# A nanobody against a 4-fold beta flower domain

The site considered here mixes exposed hydrophobic side chains with acids, bases and accessible backbone groups. A binder has to cover the greasy surface while compensating any polar group that it separates from water. The target is a 4-fold beta flower domain-containing protein from the Bacteroidota/Chlorobiota group, and the binder is a nanobody. All structures and binding effects described here are computed predictions, not measurements.

Target sequence: MSRYEIRGQELYDQHRRKIATTRGQAIYDSENQRVAFIRGDDLFDTEERRMATLRGSDIYDAESIKVGSLSDVQDAIKGAAVGVMDVALWYCFVR

Starting nanobody: QVQLVETGGGLVQAGGSLRLSCAASGSLSRFFIVGWFRQAPGKEREFVATINRNYDSTYYADSVKGRFTISRDNGKNMVYLQMHSLKPEDTAIYYCAASKINVEPSAEWYNYWGQGTQVTVSS

Co-folded model of the target and the binder:
């Protein structure tokens, strides 16, 4: 397997190592430290600064520059759906 | 908490080379992205170079491309900046920085910082 994979609330890298988990709207790293969260269609860091947003199928960074799409997320991550949490995991750990 | 400590700074003549090192007190592999920033007197801290956890993505500021090389050794908990063809304009305090997640190459997004090491390039 050469792709990232989401299984349940866990993100695995290309070497089958768990690199992130999600609980509610929060994202935790492999050390179980909260590193980001989603709210609405937006991804925030722990200081509540907006890092990215999903609009339709397009993903924009904090400067409103398109950085990808849902198809990029689904191509990179086996098991990814069309939600902002999938985008957030892609942005934080894959992109 | 993880500490980052830079070493290898000093005085060098223009055209010379230096290698900066950054030691992490804990596991470096917990950081998705690590990098180098620098701050010259009277200027804002600026991005120099970054490298991701898997070593397969590096970014460089235009002013250093082709002259500087960032590298990372997760097993030794070290980050390096190899600097060649140094210019007086490279004179600055160089800082090692890290983030647990992917962020834009701007100082405001990084949460882990060293205390810096001085590089002075004389003409």
């Amino acid at each position: 397997m050469s792709r990232y994979e989401i299984r349940g609330q866990e993100l695995y890298d290309q070497h089958r190592r768990k690199i992130a988990t999600t609980r509610g709207q929060a994202i935790y790293d492999s050390e179980n430290q909260r590193v980001a969260f989603i709210r609405g269609d937006d991804l925030f860091d722990t200081e509540e600064r907006r890092m990215a947003t999903l609009r339709g199928s397009d993903i924009y960074d904090a400067e409103s520059i398109k950085v990808g799409s849902l198809s990029d997320v689904q191509d990179a991550i086996k098991g990814a759906a069309v939600g902002v949490m999938d985008v957030a995991l892609w942005y934080c750990f894959v992109r | 908490q993880v500490q980052l400590v830079e070493t290898g700074g000093g005085l060098v003549q223009a055209g010379g080379s230096l290698r900066l090192s950054c030691a992490a007190s804990g596991s470096l592999s917990r950081f998705f992205i690590v990098g180098w920033f620098r701050q010259a007197p009277g200027k804002e801290r600026e991005f120099v170079a970054t490298i991701n956890r898997n070593y397969d993505s590096t970014y460089y500021a235009d002013s250093v491309k082709g002259r500087f090389t960032i590298s990372r050794d997760n097993g030794k908990n070290m980050v390096y900046l190899q600097m060649h063809s140094l210019k007086p304009e490279d004179t600055a305090i160089y800082y090692c920085a890290a983030s647990k997640i992917n962020v834009e190459p701007s100082a405001e997004w990084y949460n882990y910082w060293g205390q810096g090491t001085q590089v002075t390039v004389s003409s």

Numbering is sequential along each chain rather than by an antibody scheme, and residues belong to the nanobody unless marked as the target's. Each candidate is built from and compared with the reference, the best design so far.

## CDR3, its neighbouring loops and the target's C-terminal helix

The first candidate is F32V/R53F/N102T. In CDR1, F32 rests against target F93, while R53 in CDR2 grazes target I19 and F93. N102 in CDR3 lies against target C92, pairs with it backbone to backbone, and hydrogen bonds to the main chain of target R95.

The candidate ranks worse. V32 hardly reaches target C92 and F93, and F53 finds no lasting partner. T102 keeps the backbone pairing and leans on target R95. Lost aromatic packing may be part of the cost, and new hydrogen bonds from N54 and Y55 to the target backbone do not rescue the design.

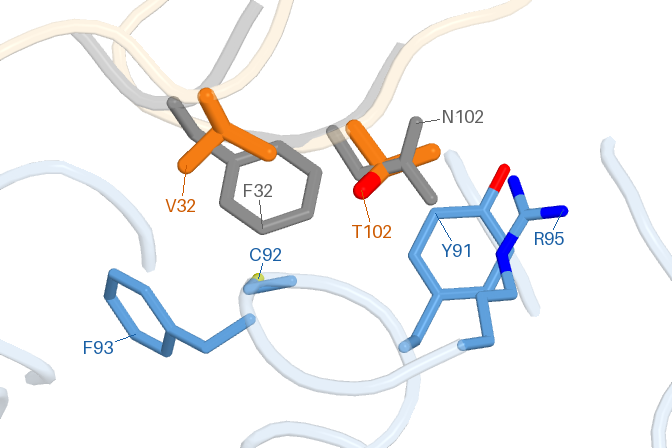
N102T and F32V beside target Y91, C92, F93 and R95, with old side chains in gray, new ones in orange and target residues in blue. These views use one predicted model apiece and draw its polar contacts as dashes; the text follows the consensus of the predictions, so the two can differ.

E108K reverses the charge of a CDR3 residue that has a backbone hydrogen bond with target R49. It is superior by the score and becomes the reference. K108 makes the same bond, so direct contacts do not explain the gain. Longer-range electrostatics might, since target E63 is nearby.

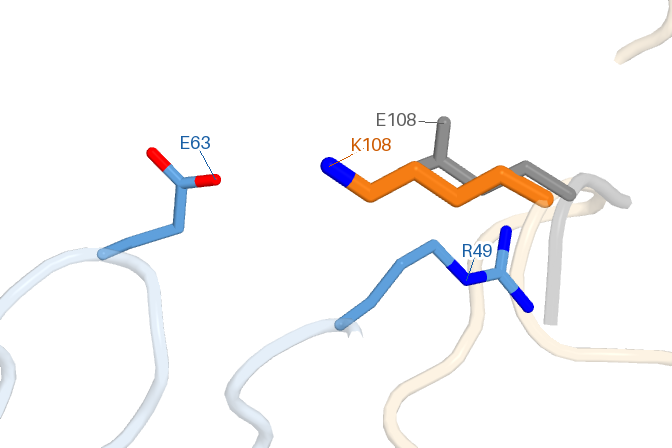
E108K with target R49 and E63.

In R30H/D56S/I101N, each CDR receives a replacement. R30 forms a salt bridge with target E31, D56 has no persistent contact, and I101 nestles among target V35, M51, C92 and F93. This candidate ranks far worse and cannot be placed on the target with confidence. An amide in that hydrophobic patch is the obvious suspect, although losing the arginine could also matter.

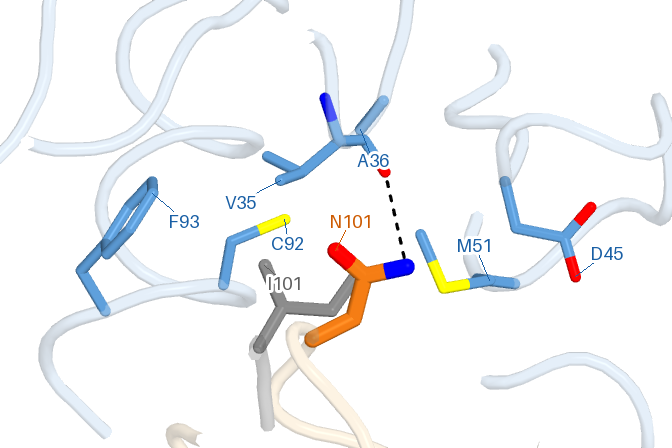
I101N among target V35, M51, C92 and F93.

D56Y/I101M/Y112L changes the same isoleucine and the unengaged D56, along with Y112, which brushes target Q33. It is far inferior by the score. M101 still meets target V35, M51 and C92 but misses target F93. Neither Y56 nor L112 holds a contact, and K100 loses its salt bridge to target E31. The patch may need isoleucine's branched shape as well as its hydrophobicity, though the replacement is not tested alone.

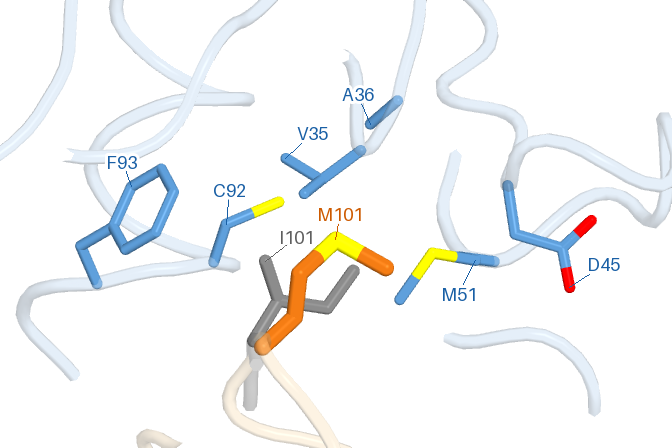
I101M with target V35, M51, C92 and F93.

I101D/K108W/W109D alters I101 in its patch, K108 at target R49, and W109, whose ring lies against target R49, M51 and A62. The result ranks far worse, and no reliable complex emerges. Carboxylates replace hydrophobic side chains that both touch target M51, and stripping water from them would probably be expensive.

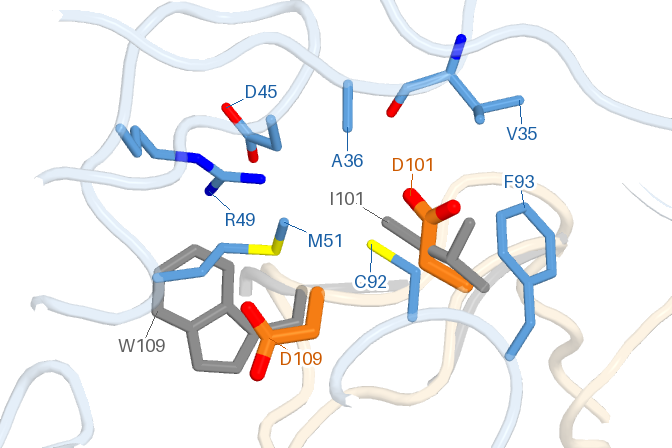
I101D and W109D, laid onto the earlier design's pose, near target V35, D45, R49, M51, C92 and F93.

## CDR2 and the flanks of the hydrophobic patch

S57D/N102L combines a change at S57, which has no regular partner, with one at the asparagine bonded to target C92 and R95. The pair is inferior by the score. Yet L102 keeps the backbone pairing and spreads over target C92, F93, V94 and R95, while Y55 comes to rest on target Q14. The lost hydrogen bond to target R95 or the added negative charge may outweigh this packing, but the contacts do not settle the matter.

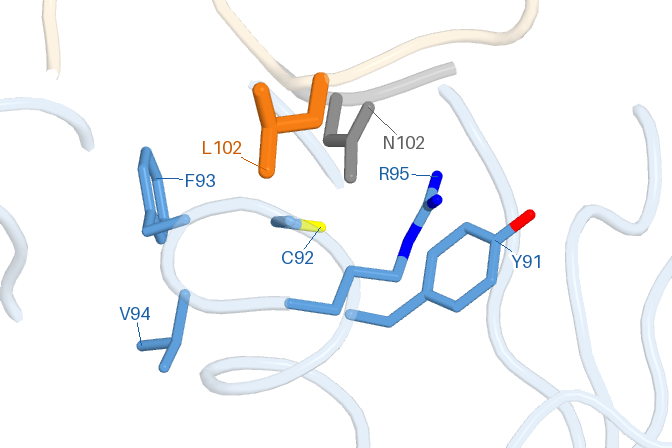
N102L alongside target Y91, C92, F93, V94 and R95.

D56G removes a CDR2 side chain that has no stable hold on the target. It ranks about level with the reference, which still carries only E108K. G56 is equally unengaged, and although Y55 gains a hydrogen bond to target Q14, there is no clear net benefit. The aspartate appears dispensable.

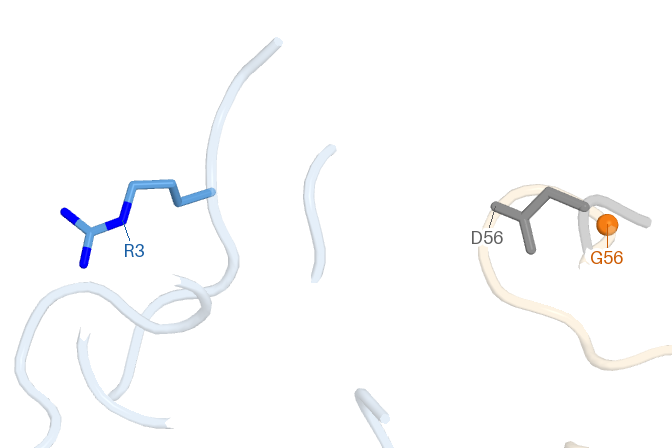
D56G with target R3.

R30K/I101N/V103P involves the arginine bridged to target E31, the isoleucine in the hydrophobic patch, and V103, which skims target M51. The candidate ranks far worse, with no trustworthy binding geometry. Proline could distort CDR3, but both candidates containing I101N fare this way, which strengthens the suspicion that the patch rejects a polar side chain.

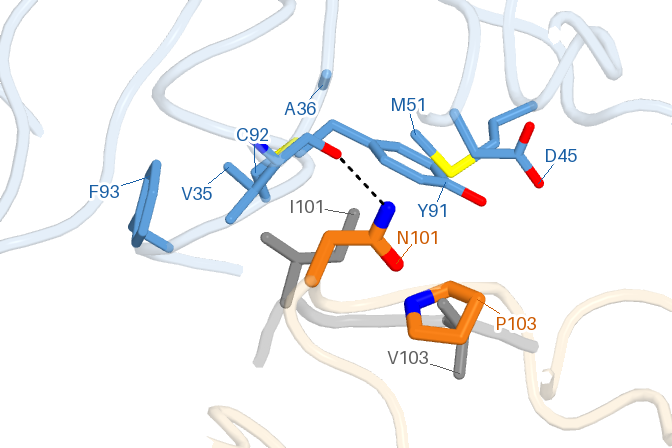
I101N and V103P near target V35, M51, Y91, C92 and F93.

Y55R/E104G/K108E changes Y55, unengaged in the reference, and restores the original glutamate beside target R49. It also removes E104, which hydrogen bonds to target Y91 and forms a salt bridge with target R95, but sits close to the like charge of target D61.

By the score, this is far inferior. Neither R55 nor G104 holds on to the target, while E108 retains the backbone bond. Undoing E108K presumably accounts for some of the drop, and glycine may add to it by giving up polar contacts and loosening the loop.

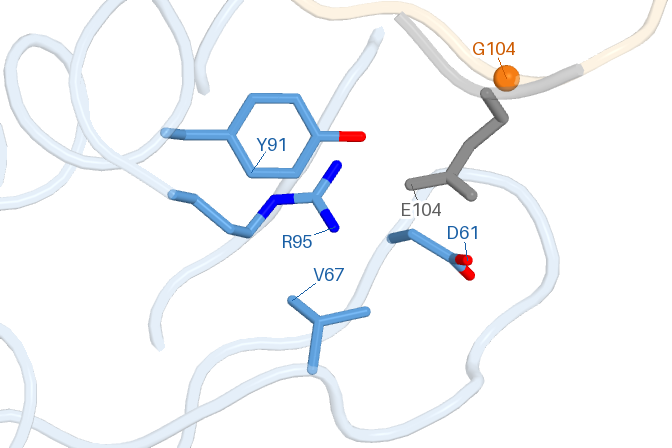
E104G with target D61, V67, Y91 and R95.

N102G/K108H/N111D affects the residue paired with target C92, the lysine at target R49, and N111, which lightly touches target E47 and R49. It ranks far worse. The backbone bonds to target C92 and R49 survive, but G102 loses the asparagine's other contacts. D111 gains a salt bridge to target R49 at the price of approaching target E47, and K100 parts from target E31. Backbone pairing alone seems insufficient, though the charge changes may share the blame.

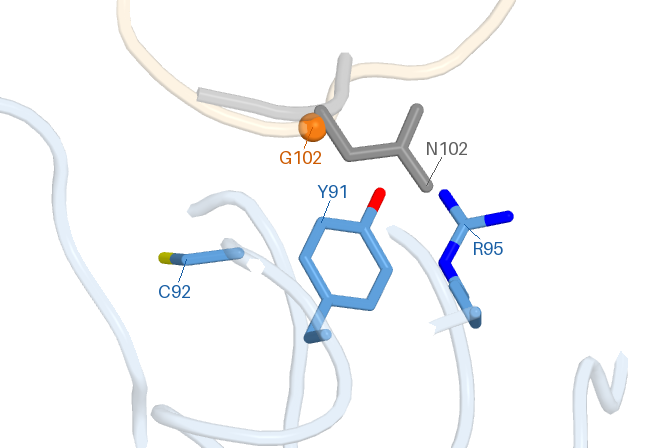
N102G beside target Y91, C92 and R95.

Y55R/D56G/N102L brings together replacements seen in separate candidates. Y55 and D56 lack steady partners in the reference, and N102 bonds to target C92 and R95.

The combination ranks better and is carried forward. R55 hydrogen bonds to the backbone of target V94 and R95, while L102 again covers target C92 through R95 with the backbone pairing intact. F32 reaches target I19, R53 forms a salt bridge with target D13 while nearing target R17, and K100 loses its hydrogen bond to target Q33. R55 and L102 may cooperate in holding the target's C terminus. Each also appears in a lower-ranking candidate, so their value probably depends on what accompanies them.

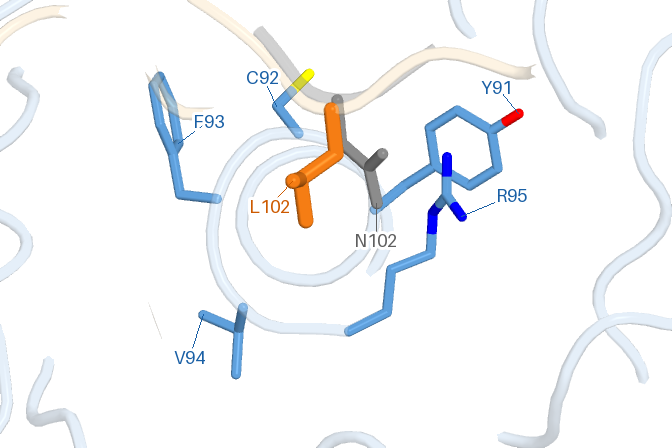
N102L against target Y91, C92, F93, V94 and R95.

## The centre of CDR3

N52Q/K100I/I101W changes N52, in marginal contact with target R95, and adjacent residues of CDR3. K100 lies on target V35 and forms salt bridges with target D29 and E31, while I101 occupies the hydrophobic patch. The candidate is far inferior by the score, and its placement becomes uncertain. Isoleucine cannot supply the lysine's charge, and tryptophan is plausibly too large for the patch.

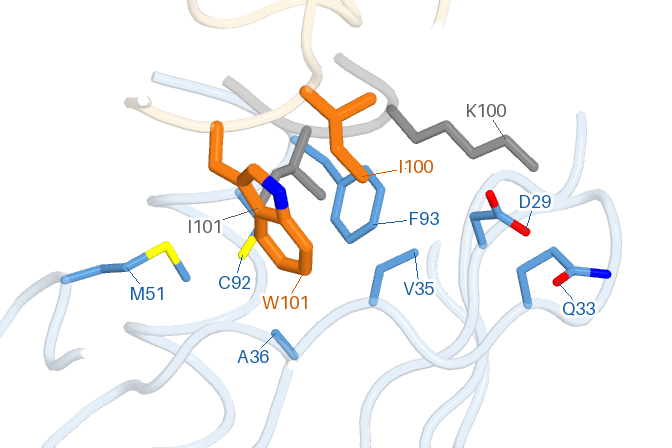
I101W and K100I with target D29, Q33, V35, M51, C92 and F93.

K100N/L102W keeps I101 but replaces the salt-bridging lysine and the leucine lying along target C92 through R95. It ranks far worse, again without a convincing complex. Retaining I101 is evidently not enough. Lost charge pairing would fit both K100 replacements, but each comes with a new tryptophan next door, so crowding is an equally open explanation.

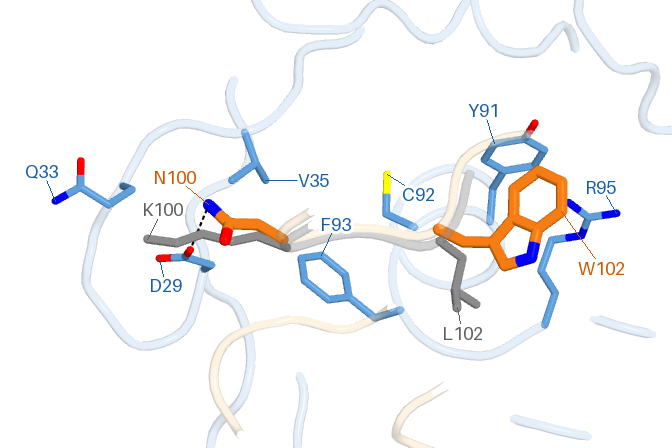
L102W and K100N near target D29, Q33, V35, C92, F93 and R95.

## Supporting residues and the rim

I33T/S99A/Y110F changes only residues with no sustained target contact, each adjacent in sequence to one that has it. The candidate is superior by the score and takes over as the reference. The new side chains also stay off the target, but L102 gains a backbone hydrogen bond with target R95 and E104 loses its bond to target Y91. A subtle reseating of the loops is a reasonable guess, with no single replacement identifiable as the cause.

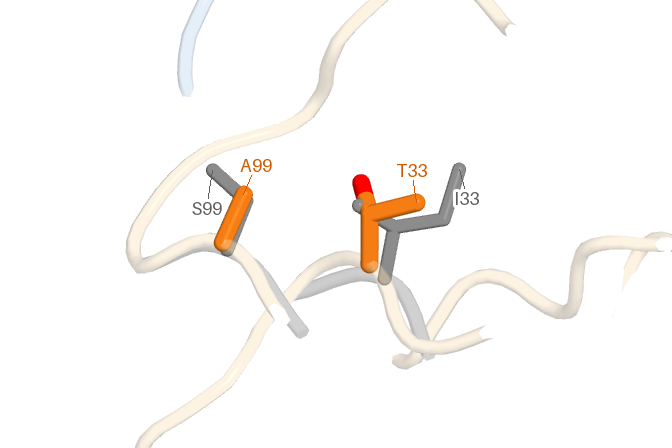
I33T and S99A, with no target residue close enough to be drawn.

R53L/E104N neutralizes residues in mixed electrostatic surroundings. R53 pairs with target D13 but lies near target R17, and E104 pairs with target R95 but lies near target D61.

This candidate ranks better, and both replacements join the reference. L53 makes no lasting contact, N104 hydrogen bonds to target D61, and N54 gains a bond to the backbone of target F93. Relief of repulsion may be worth more than the surrendered salt bridges. Unlike the earlier glycine, asparagine also preserves a polar contact at position 104.

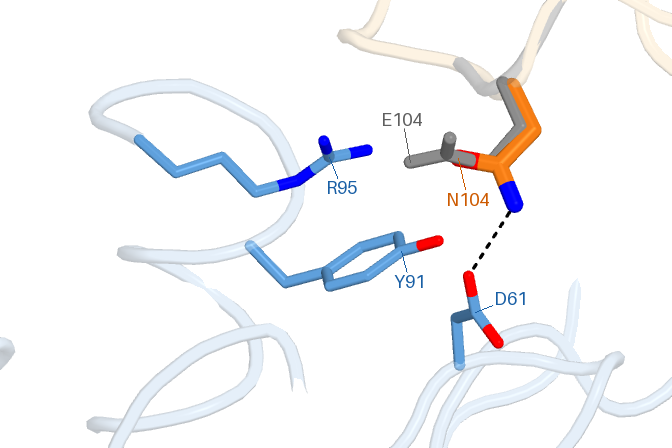
E104N with target D61, Y91 and R95.

V103Q puts a longer, polar side chain in place of a valine that now only grazes target R95. It is far inferior by the score. Q103 makes glancing contact with target M51 and R95, but the larger changes are elsewhere. N54 trades its bonds to the backbone of target F93 and V94 for one to target Y4, and L102 loses its backbone bond with target R95. This single replacement shows that a residue can matter while scarcely touching the target, probably by shaping the loop for its neighbours.

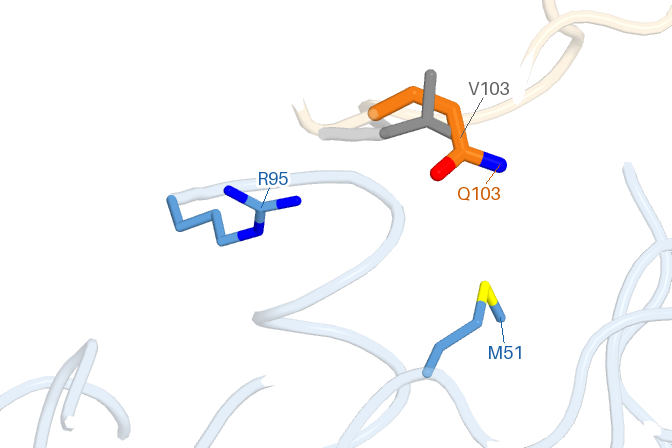
V103Q beside target M51 and R95.

## The interface as a whole

The best design is the reference established by R53L/E104N. It carries I33T/R53L/Y55R/D56G/S99A/N102L/E104N/E108K/Y110F and ranks far better than the starting nanobody, with a confidently predicted interface.

Final nanobody: QVQLVETGGGLVQAGGSLRLSCAASGSLSRFFTVGWFRQAPGKEREFVATINLNRGSTYYADSVKGRFTISRDNGKNMVYLQMHSLKPEDTAIYYCAAAKILVNPSAKWFNYWGQGTQVTVSS

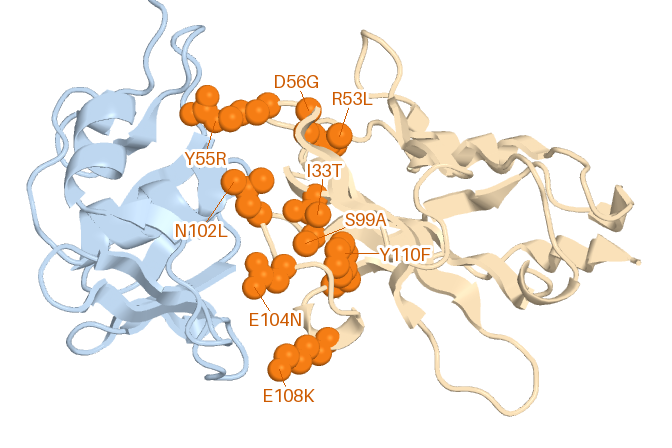
The final complex, with the target in pale blue, the nanobody in pale orange and side chains that differ from the start as orange spheres.

The predictions favor a hydrophobic centre supplied mainly by CDR3. Branched I101 fits against target V35, M51, C92 and F93, and L102, in the company of R55 and G56, covers the target's C terminus while pairing with its backbone. Aromatic rings flank them, F32 on target I19 and F93 and W109 on target R49, M51 and A62.

Around that centre, the favored design places positive R30 at target E31 and K100 at target D29 and E31. N54 and R55 offer hydrogen bonds to the target's terminal backbone, and neutral, polar N104 faces target D61. Lysine is preferred to glutamate at position 108, and compact valine to glutamine at 103.

Those two preferences rest on single replacements, whereas the other cautions are inferred from combinations. For predicted binding, they argue against polar, charged or reshaped side chains at 101, removing the charge at 100 or the ring at 109, glycine or tryptophan at 102, and salt bridges that also bring like charges together.